# Side-chain changes in a minibinder against an RGS domain-containing protein

The target is an RGS domain-containing protein from Euteleostomi, possibly a single domain of it: MCRGLESLPITCLERAKELKALFGSLLQKSDHIGQSKKSDKQSLNVDEPLKWTESFENLLSSQNGLCLFRAFLVSEFSEENIAFYLACEDYRATKPSKLCAKAKKIFNEFIASDAPREVNLDHETKAITKKNMEQPSQLCFDLAQAKIYTLMEKDCYPRFLKSSTYLELSRKAKTG

The starting design is a minibinder of 70 residues: PSLLEQLIELAREVASLLRQFRDNGNALAAAIIAELSLDYFIKSVERSNDSESAKQRAIEEITRIFSDLL

Predicted complex (target, then binder):
Amino acid sequence: MCRGLESLPITCLERAKELKALFGSLLQKSDHIGQSKKSDKQSLNVDEPLKWTESFENLLSSQNGLCLFRAFLVSEFSEENIAFYLACEDYRATKPSKLCAKAKKIFNEFIASDAPREVNLDHETKAITKKNMEQPSQLCFDLAQAKIYTLMEKDCYPRFLKSSTYLELSRKAKTG
Amino acid sequence: PSLLEQLIELAREVASLLRQFRDNGNALAAAIIAELSLDYFIKSVERSNDSESAKQRAIEEITRIFSDLL
């Protein structure tokens, strides 16, 4: 089976649909237009990009930072890890009555051996996660999520900080 | 619709969402994301199995779609 060759145009279309979904989701989470107006300067705080270099946690907890990081990863065809991480955040906040259904959806999308968006997890972590799904709790994906967080922190995060995406934003924030 | 037509329509939808994001007080972030999105769509068109003239026309249309965000 020649997986990589036949899937390129379809993969591009599916990733474009994820860009659309990303920004649709961000708009739903926005509170109000102009919720914090600065004078005549740009809307982004000049210190915010600097805080993103201090820790990966700062990047992921910033609305602007997370949005740019996700868009960067989509543009590099490597967004499955952040998508999995965020799905696990949503799962942890899910009502107990809906945990089982949502756990199945996450596992089949990201972890199963033929998952369409498989994340890179070691065999032991996949086995533990599969066992957790026999009686899903709020903690079902915590180990897998922590492993994926570490993978992103060691790979994707440094690449983002070296990217023209981050560097142009940091430069424009300083000159504004 | 062809792959190129589907990509162009998705570009329109993404740009529409980015205009809303810009208008919600996120002008700098929207501009940077528009540059990322444009780059992604151009690369996607370049990877298609279409003629070079069809690809060039698609790239020109997608560039126009994002032009007011840049």

The site is largely helical. Helix 1 of the binder follows target residues L13, A16, K20, F23 and L27. Helix 2 lies across target L68, A71, F72, T165 and L169 and reaches the surface between R15 and F77.

Every structure and binding effect described here is computed rather than measured. Each variant makes one change to the reference, the best design so far, and is compared with it.

## L10A

L10A is predicted to make a worse binder. In helix 1, L10 rests against target L13, A16 and K17, whereas the alanine cannot be placed reliably. The likely cost is the loss of leucine's nonpolar bulk against the target helix. The starting design remains the reference.

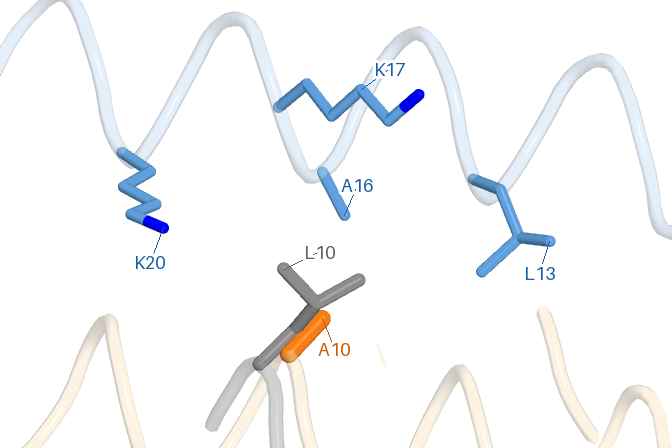
L10A, with the old side chain in gray, the new in orange, and target L13, A16, K17 and K20 in blue. In every panel, a dashed line is a polar contact in that particular model; some don't hold up in repeat predictions, and the text doesn't count them.

## A29L

Bearing A29L, the binder is predicted to bind far more strongly. A29, in helix 2, only grazes target N64 and L68, while leucine packs against both and reaches L169. The larger side chain appears to fill a mostly hydrophobic gap. Elsewhere, binder K43 gains a hydrogen bond to the backbone of target S75, and binder I33 loses contact with target L68. This variant becomes the reference.

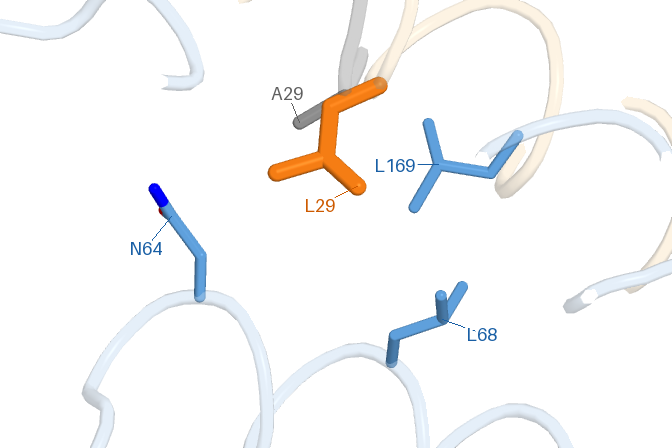
A29L beside target N64, L68 and L169.

## D39L

Were the binder to take on D39L, little change in binding would be expected. D39, in helix 2, just brushes target S75, and leucine finds no lasting contact. A hydrophobic side chain presumably offers little without a surface to cover. D39 stays.

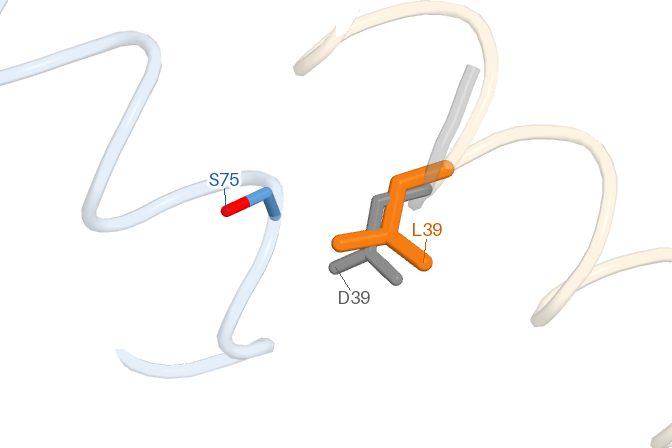
D39L near target S75.

## I32Y

With I32Y, modelled binding is diminished. Both side chains meet target T165, E168 and L169 from helix 2, so the ring adds no partners. Meanwhile binder L29 loses target L169, and binder R47 loses target L8. Tyrosine may crowd the neighbouring leucine, and I32 is retained.

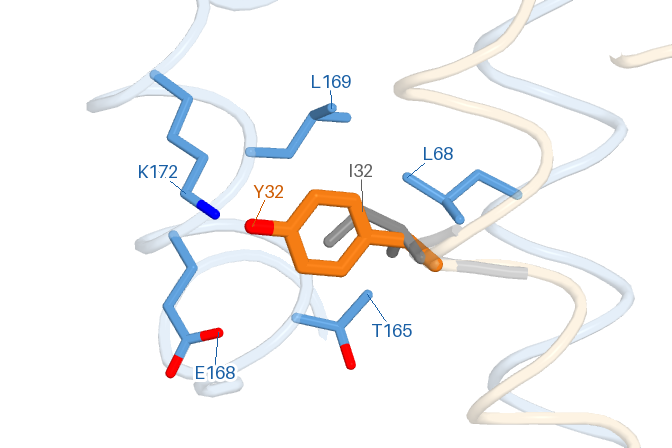
I32Y among target L68, T165, E168, L169 and K172.

## L3M

L3M is expected to leave affinity about the same. Near the start of helix 1, either residue lies against target P9 and L13, so one flexible nonpolar chain seems to substitute for another. Binder R47 loses its contact with target L8 at no evident cost. The reference keeps L3.

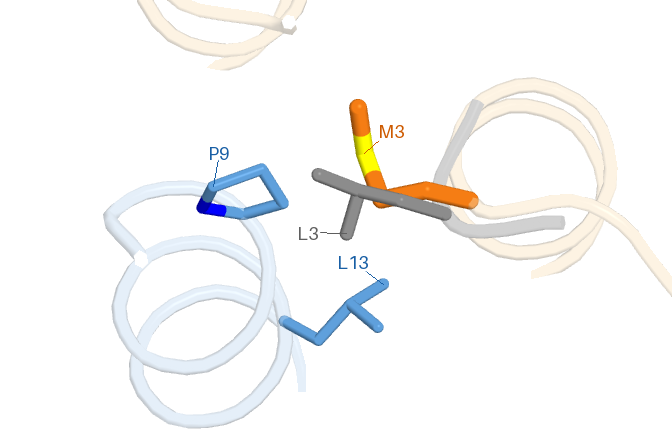
L3M beside target P9 and L13.

## Y40D

Y40D gives a far worse binder in the prediction. From helix 2, Y40 packs against target C12, R15, A16, L19, V74, S75 and F77 and forms a hydrogen bond to the backbone of C12. Aspartate keeps only R15 and S75, with a backbone hydrogen bond to R15.

Binder L36 also loses target F72 and T165, and new contacts with target C67 and L68 elsewhere do not compensate. A short, charged side chain probably leaves this largely nonpolar pocket unfilled. The change is dropped.

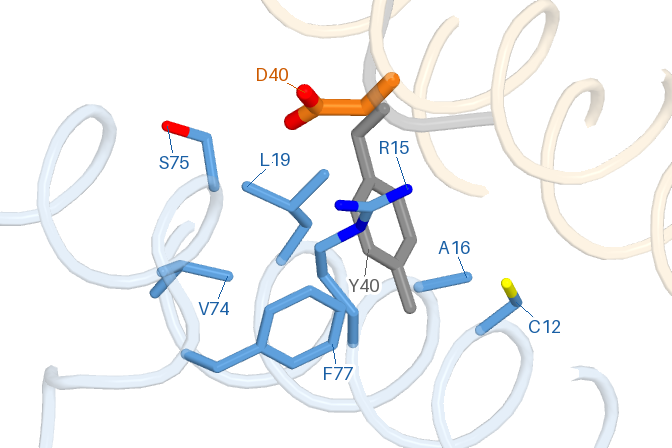
Y40D among target C12, R15, A16, L19, V74, S75 and F77.

## R47W

Carrying R47W, the binder is predicted to bind far less strongly. At this helix 2 position, both arginine and tryptophan contact target L8 and F77, so the contacts do not explain the loss. R47 stays.

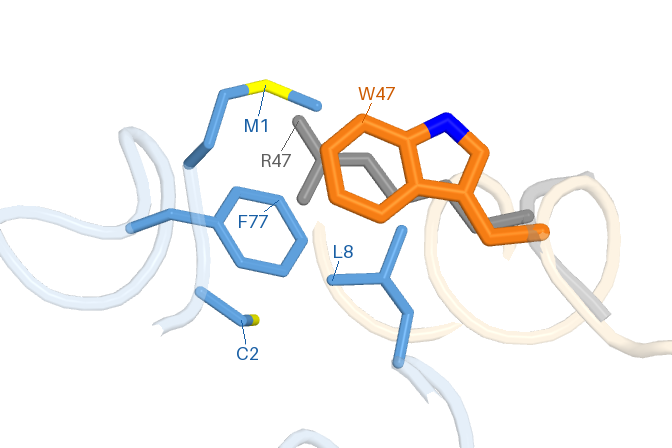
R47W with target M1, C2, L8 and F77.

## N24Q

Adopting N24Q would leave predicted binding essentially as it is. At the end of helix 1, N24 skims target L27, S30 and S36, and glutamine makes equally faint contact with L27, S30, D31 and Q42. Either amide seems too peripheral to matter, and the change is not kept.

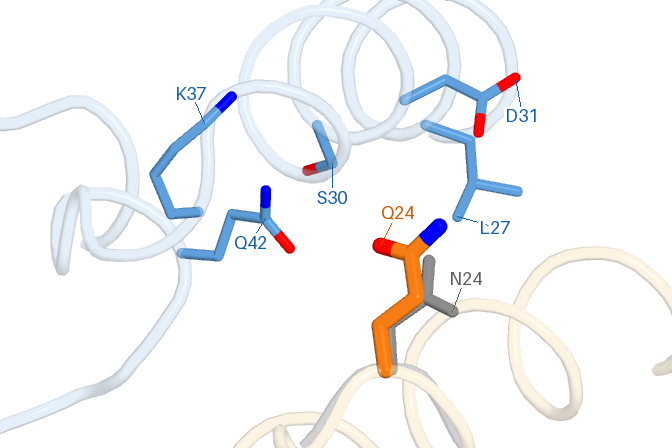
N24Q near target L27, S30, D31, K37 and Q42.

## L36H

With L36H, computed binding is greatly diminished. L36, in the middle of helix 2, sits against target A71, F72, S75 and T165. Histidine still packs against A71 and forms hydrogen bonds to S75 and T165, but gives up F72. Binder Y40 also loses target F77, and binder R47 loses target L8. The new hydrogen bonds probably cannot repay the lost packing and the cost of removing a polar ring from water. L36 is retained.

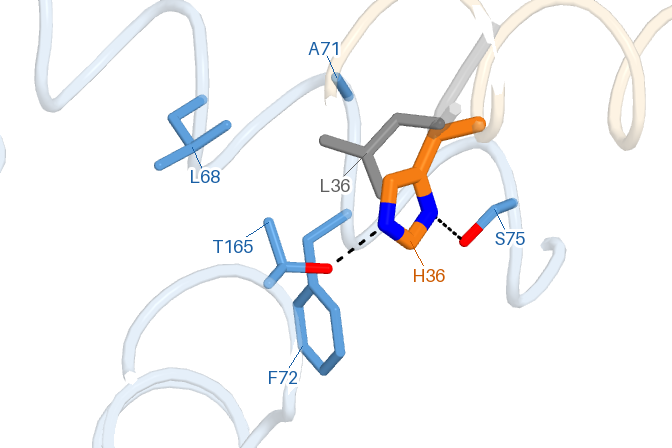
L36H among target L68, A71, F72, S75 and T165.

## Y40F

Y40F is expected to raise affinity. Removing the hydroxyl ends both the hydrogen bond and the packing with target C12, but the ring still meets target R15, A16, L19, V74, S75 and F77. Binder R47 loses target L8.

The ring therefore seems to supply what this pocket needs. A buried hydroxyl gives up its bonds to water, and a single bond to the target may not cover that cost. The reference now carries A29L and Y40F.

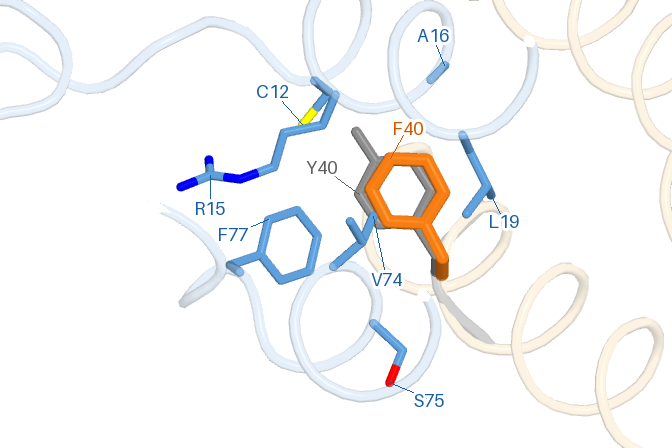
Y40F among target C12, R15, A16, L19, V74, S75 and F77.

## L29A

L29A, a reversion, is predicted to make a far worse binder. Leucine's packing against target N64, L68 and L169 gives way to glancing contact with L44 and L169. Binder K43 loses its hold on target S75 and F77, although binder I32 and I33 pick up target T165 and L68, respectively. Leucine thus outranks alanine with either aromatic residue at position 40, and it stays.

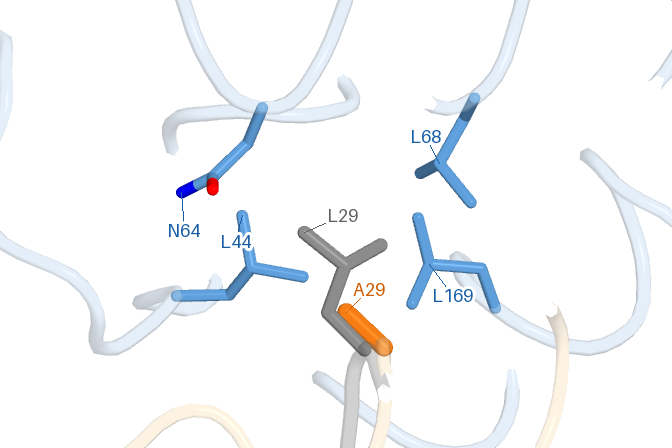
L29A beside target L44, N64, L68 and L169.

## F40M

Bearing F40M, the binder is modelled as binding far less strongly. Of the ring's partners, methionine retains only target A16. Binder K43 loses its hydrogen bond to target S75, and gains elsewhere, including a hydrogen bond from binder N24 to target D31, do not compensate. Hydrophobicity alone appears insufficient without the breadth of a ring. F40 is retained.

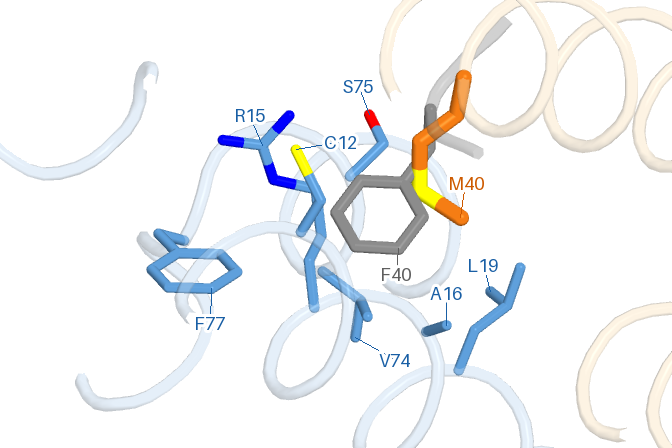
F40M with target R15, A16, L19, V74, S75 and F77.

## V14L

Were the binder to take on V14L, the predicted result would be weaker binding. V14, in helix 1, touches target K20 and F23, and leucine exchanges K20 for L19. Nearby, binder L17 loses target K20 and G24, while contacts also shift around binder L29 and I33. The longer side chain may disturb the seating of the helix. V14 stays.

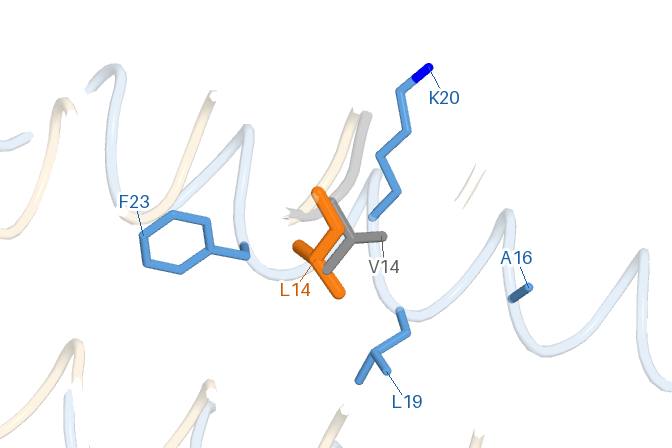
V14L beside target A16, L19, K20 and F23.

## L3F

L3F leaves computed binding largely unaffected. In the current reference L3 touches only target L13, and phenylalanine adds P9 and C12. Extra contact at this edge of the interface seems to be worth little, and the change is not carried forward.

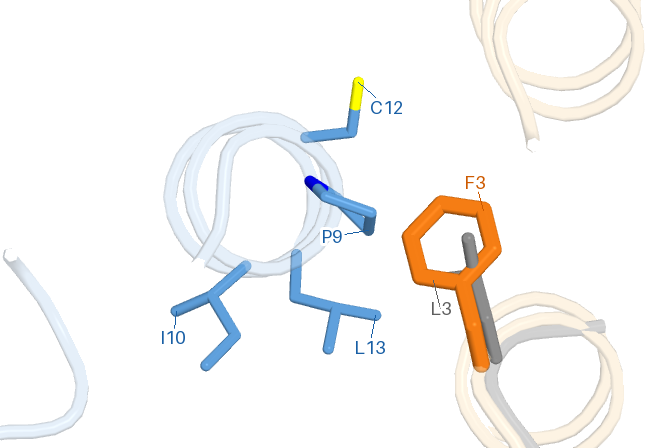
L3F near target P9, I10, C12 and L13.

## Q6L

Q6L is expected to leave affinity intact. Glutamine and leucine both lean on target L13 from helix 1, which suggests that glutamine already provides the modest packing available here. The reference keeps Q6.

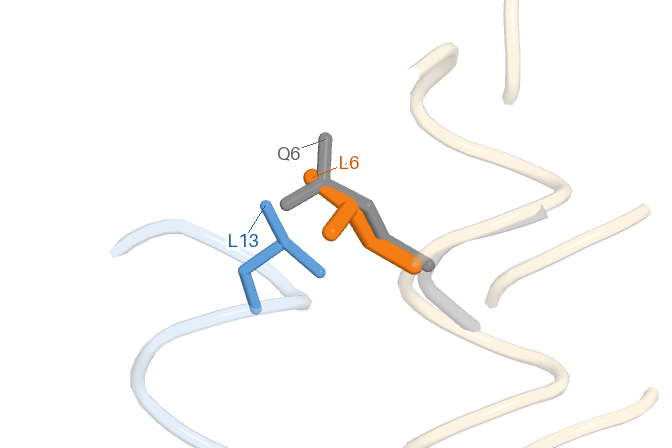
Q6L beside target L13.

## V14Q

V14Q is predicted to give a worse binder. Like leucine, glutamine meets target L19 and F23 in place of K20 and F23. Binder L17 again loses target G24, while binder I33 gains target L68. Since both a polar and a nonpolar replacement fall short, length or shape is a likelier cause than polarity. V14 is retained.

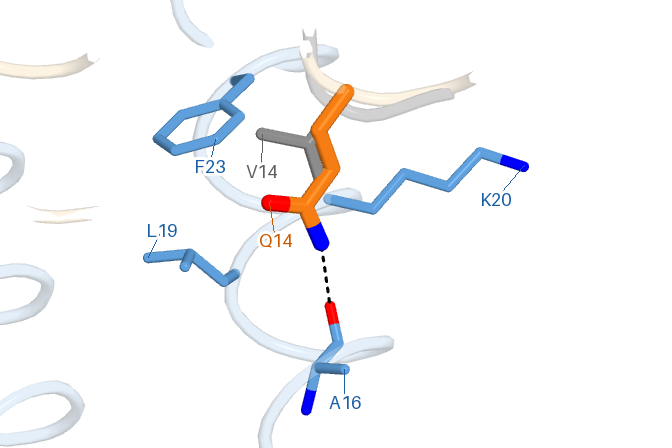
V14Q beside target A16, L19, K20 and F23.

## F40E

Carrying F40E, the binder is expected to bind far less strongly. Glutamate keeps only target S75 from the ring's pocket. Binder V14, F21 and L36 lose target F23, L26 and F72, respectively, although contacts form elsewhere with target C67, L68 and T165. As with aspartate, a carboxylate seems a poor substitute for a ring, even with target R15 nearby. F40 stays.

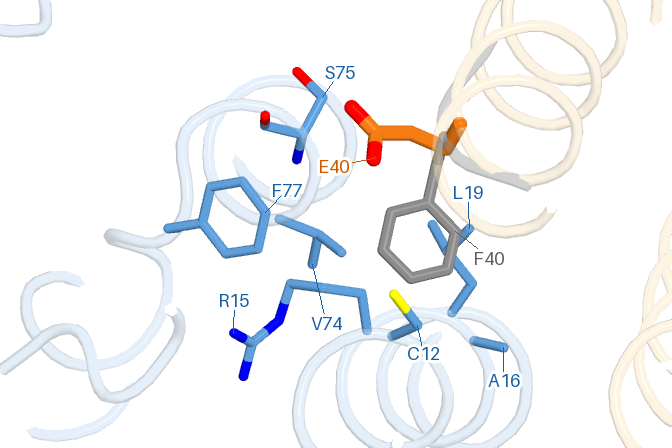
F40E with target R15, A16, L19, V74, S75 and F77.

## A29L with Y40F

The best design of the series combines A29L and Y40F. It ranks far above the start in predicted binding, and its interface is modelled with confidence.

Its sequence is: PSLLEQLIELAREVASLLRQFRDNGNALLAAIIAELSLDFFIKSVERSNDSESAKQRAIEEITRIFSDLL

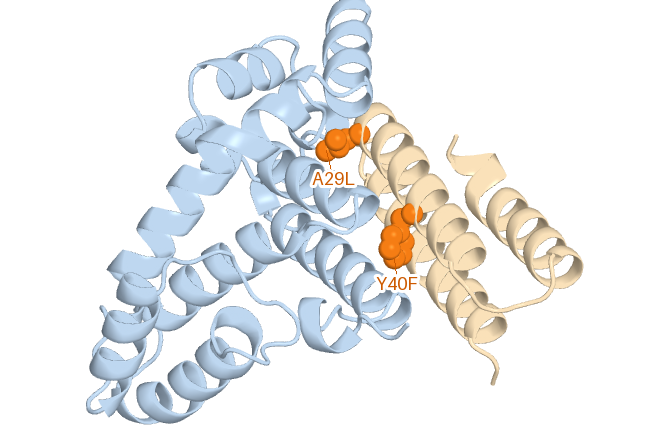
The final complex, with the target in pale blue, the binder in pale orange, and binder L29 and F40 as orange spheres.

The predictions favor well-fitted nonpolar side chains along binder helix 2. Position 40 does best with phenylalanine in the pocket lined by target R15, A16, L19, V74, S75 and F77. Tyrosine comes second, and methionine and the acids fall far behind. Leucine is favored at position 29, against target N64, L68 and L169, and at position 36, against target A71, F72 and T165. Isoleucine is preferred to tyrosine at 32, and arginine to tryptophan at 47, the latter for reasons that remain unclear.

On binder helix 1, the predictions favor leucine at 10 and a compact valine at 14. The changes tried at peripheral binder positions 3, 6, 24 and 39 make little difference. They argue against trimming L10 or L29 to alanine, putting polar or charged groups at 36 or 40, and adding bulk at 14 or 32, where the smaller side chain already appears to fit.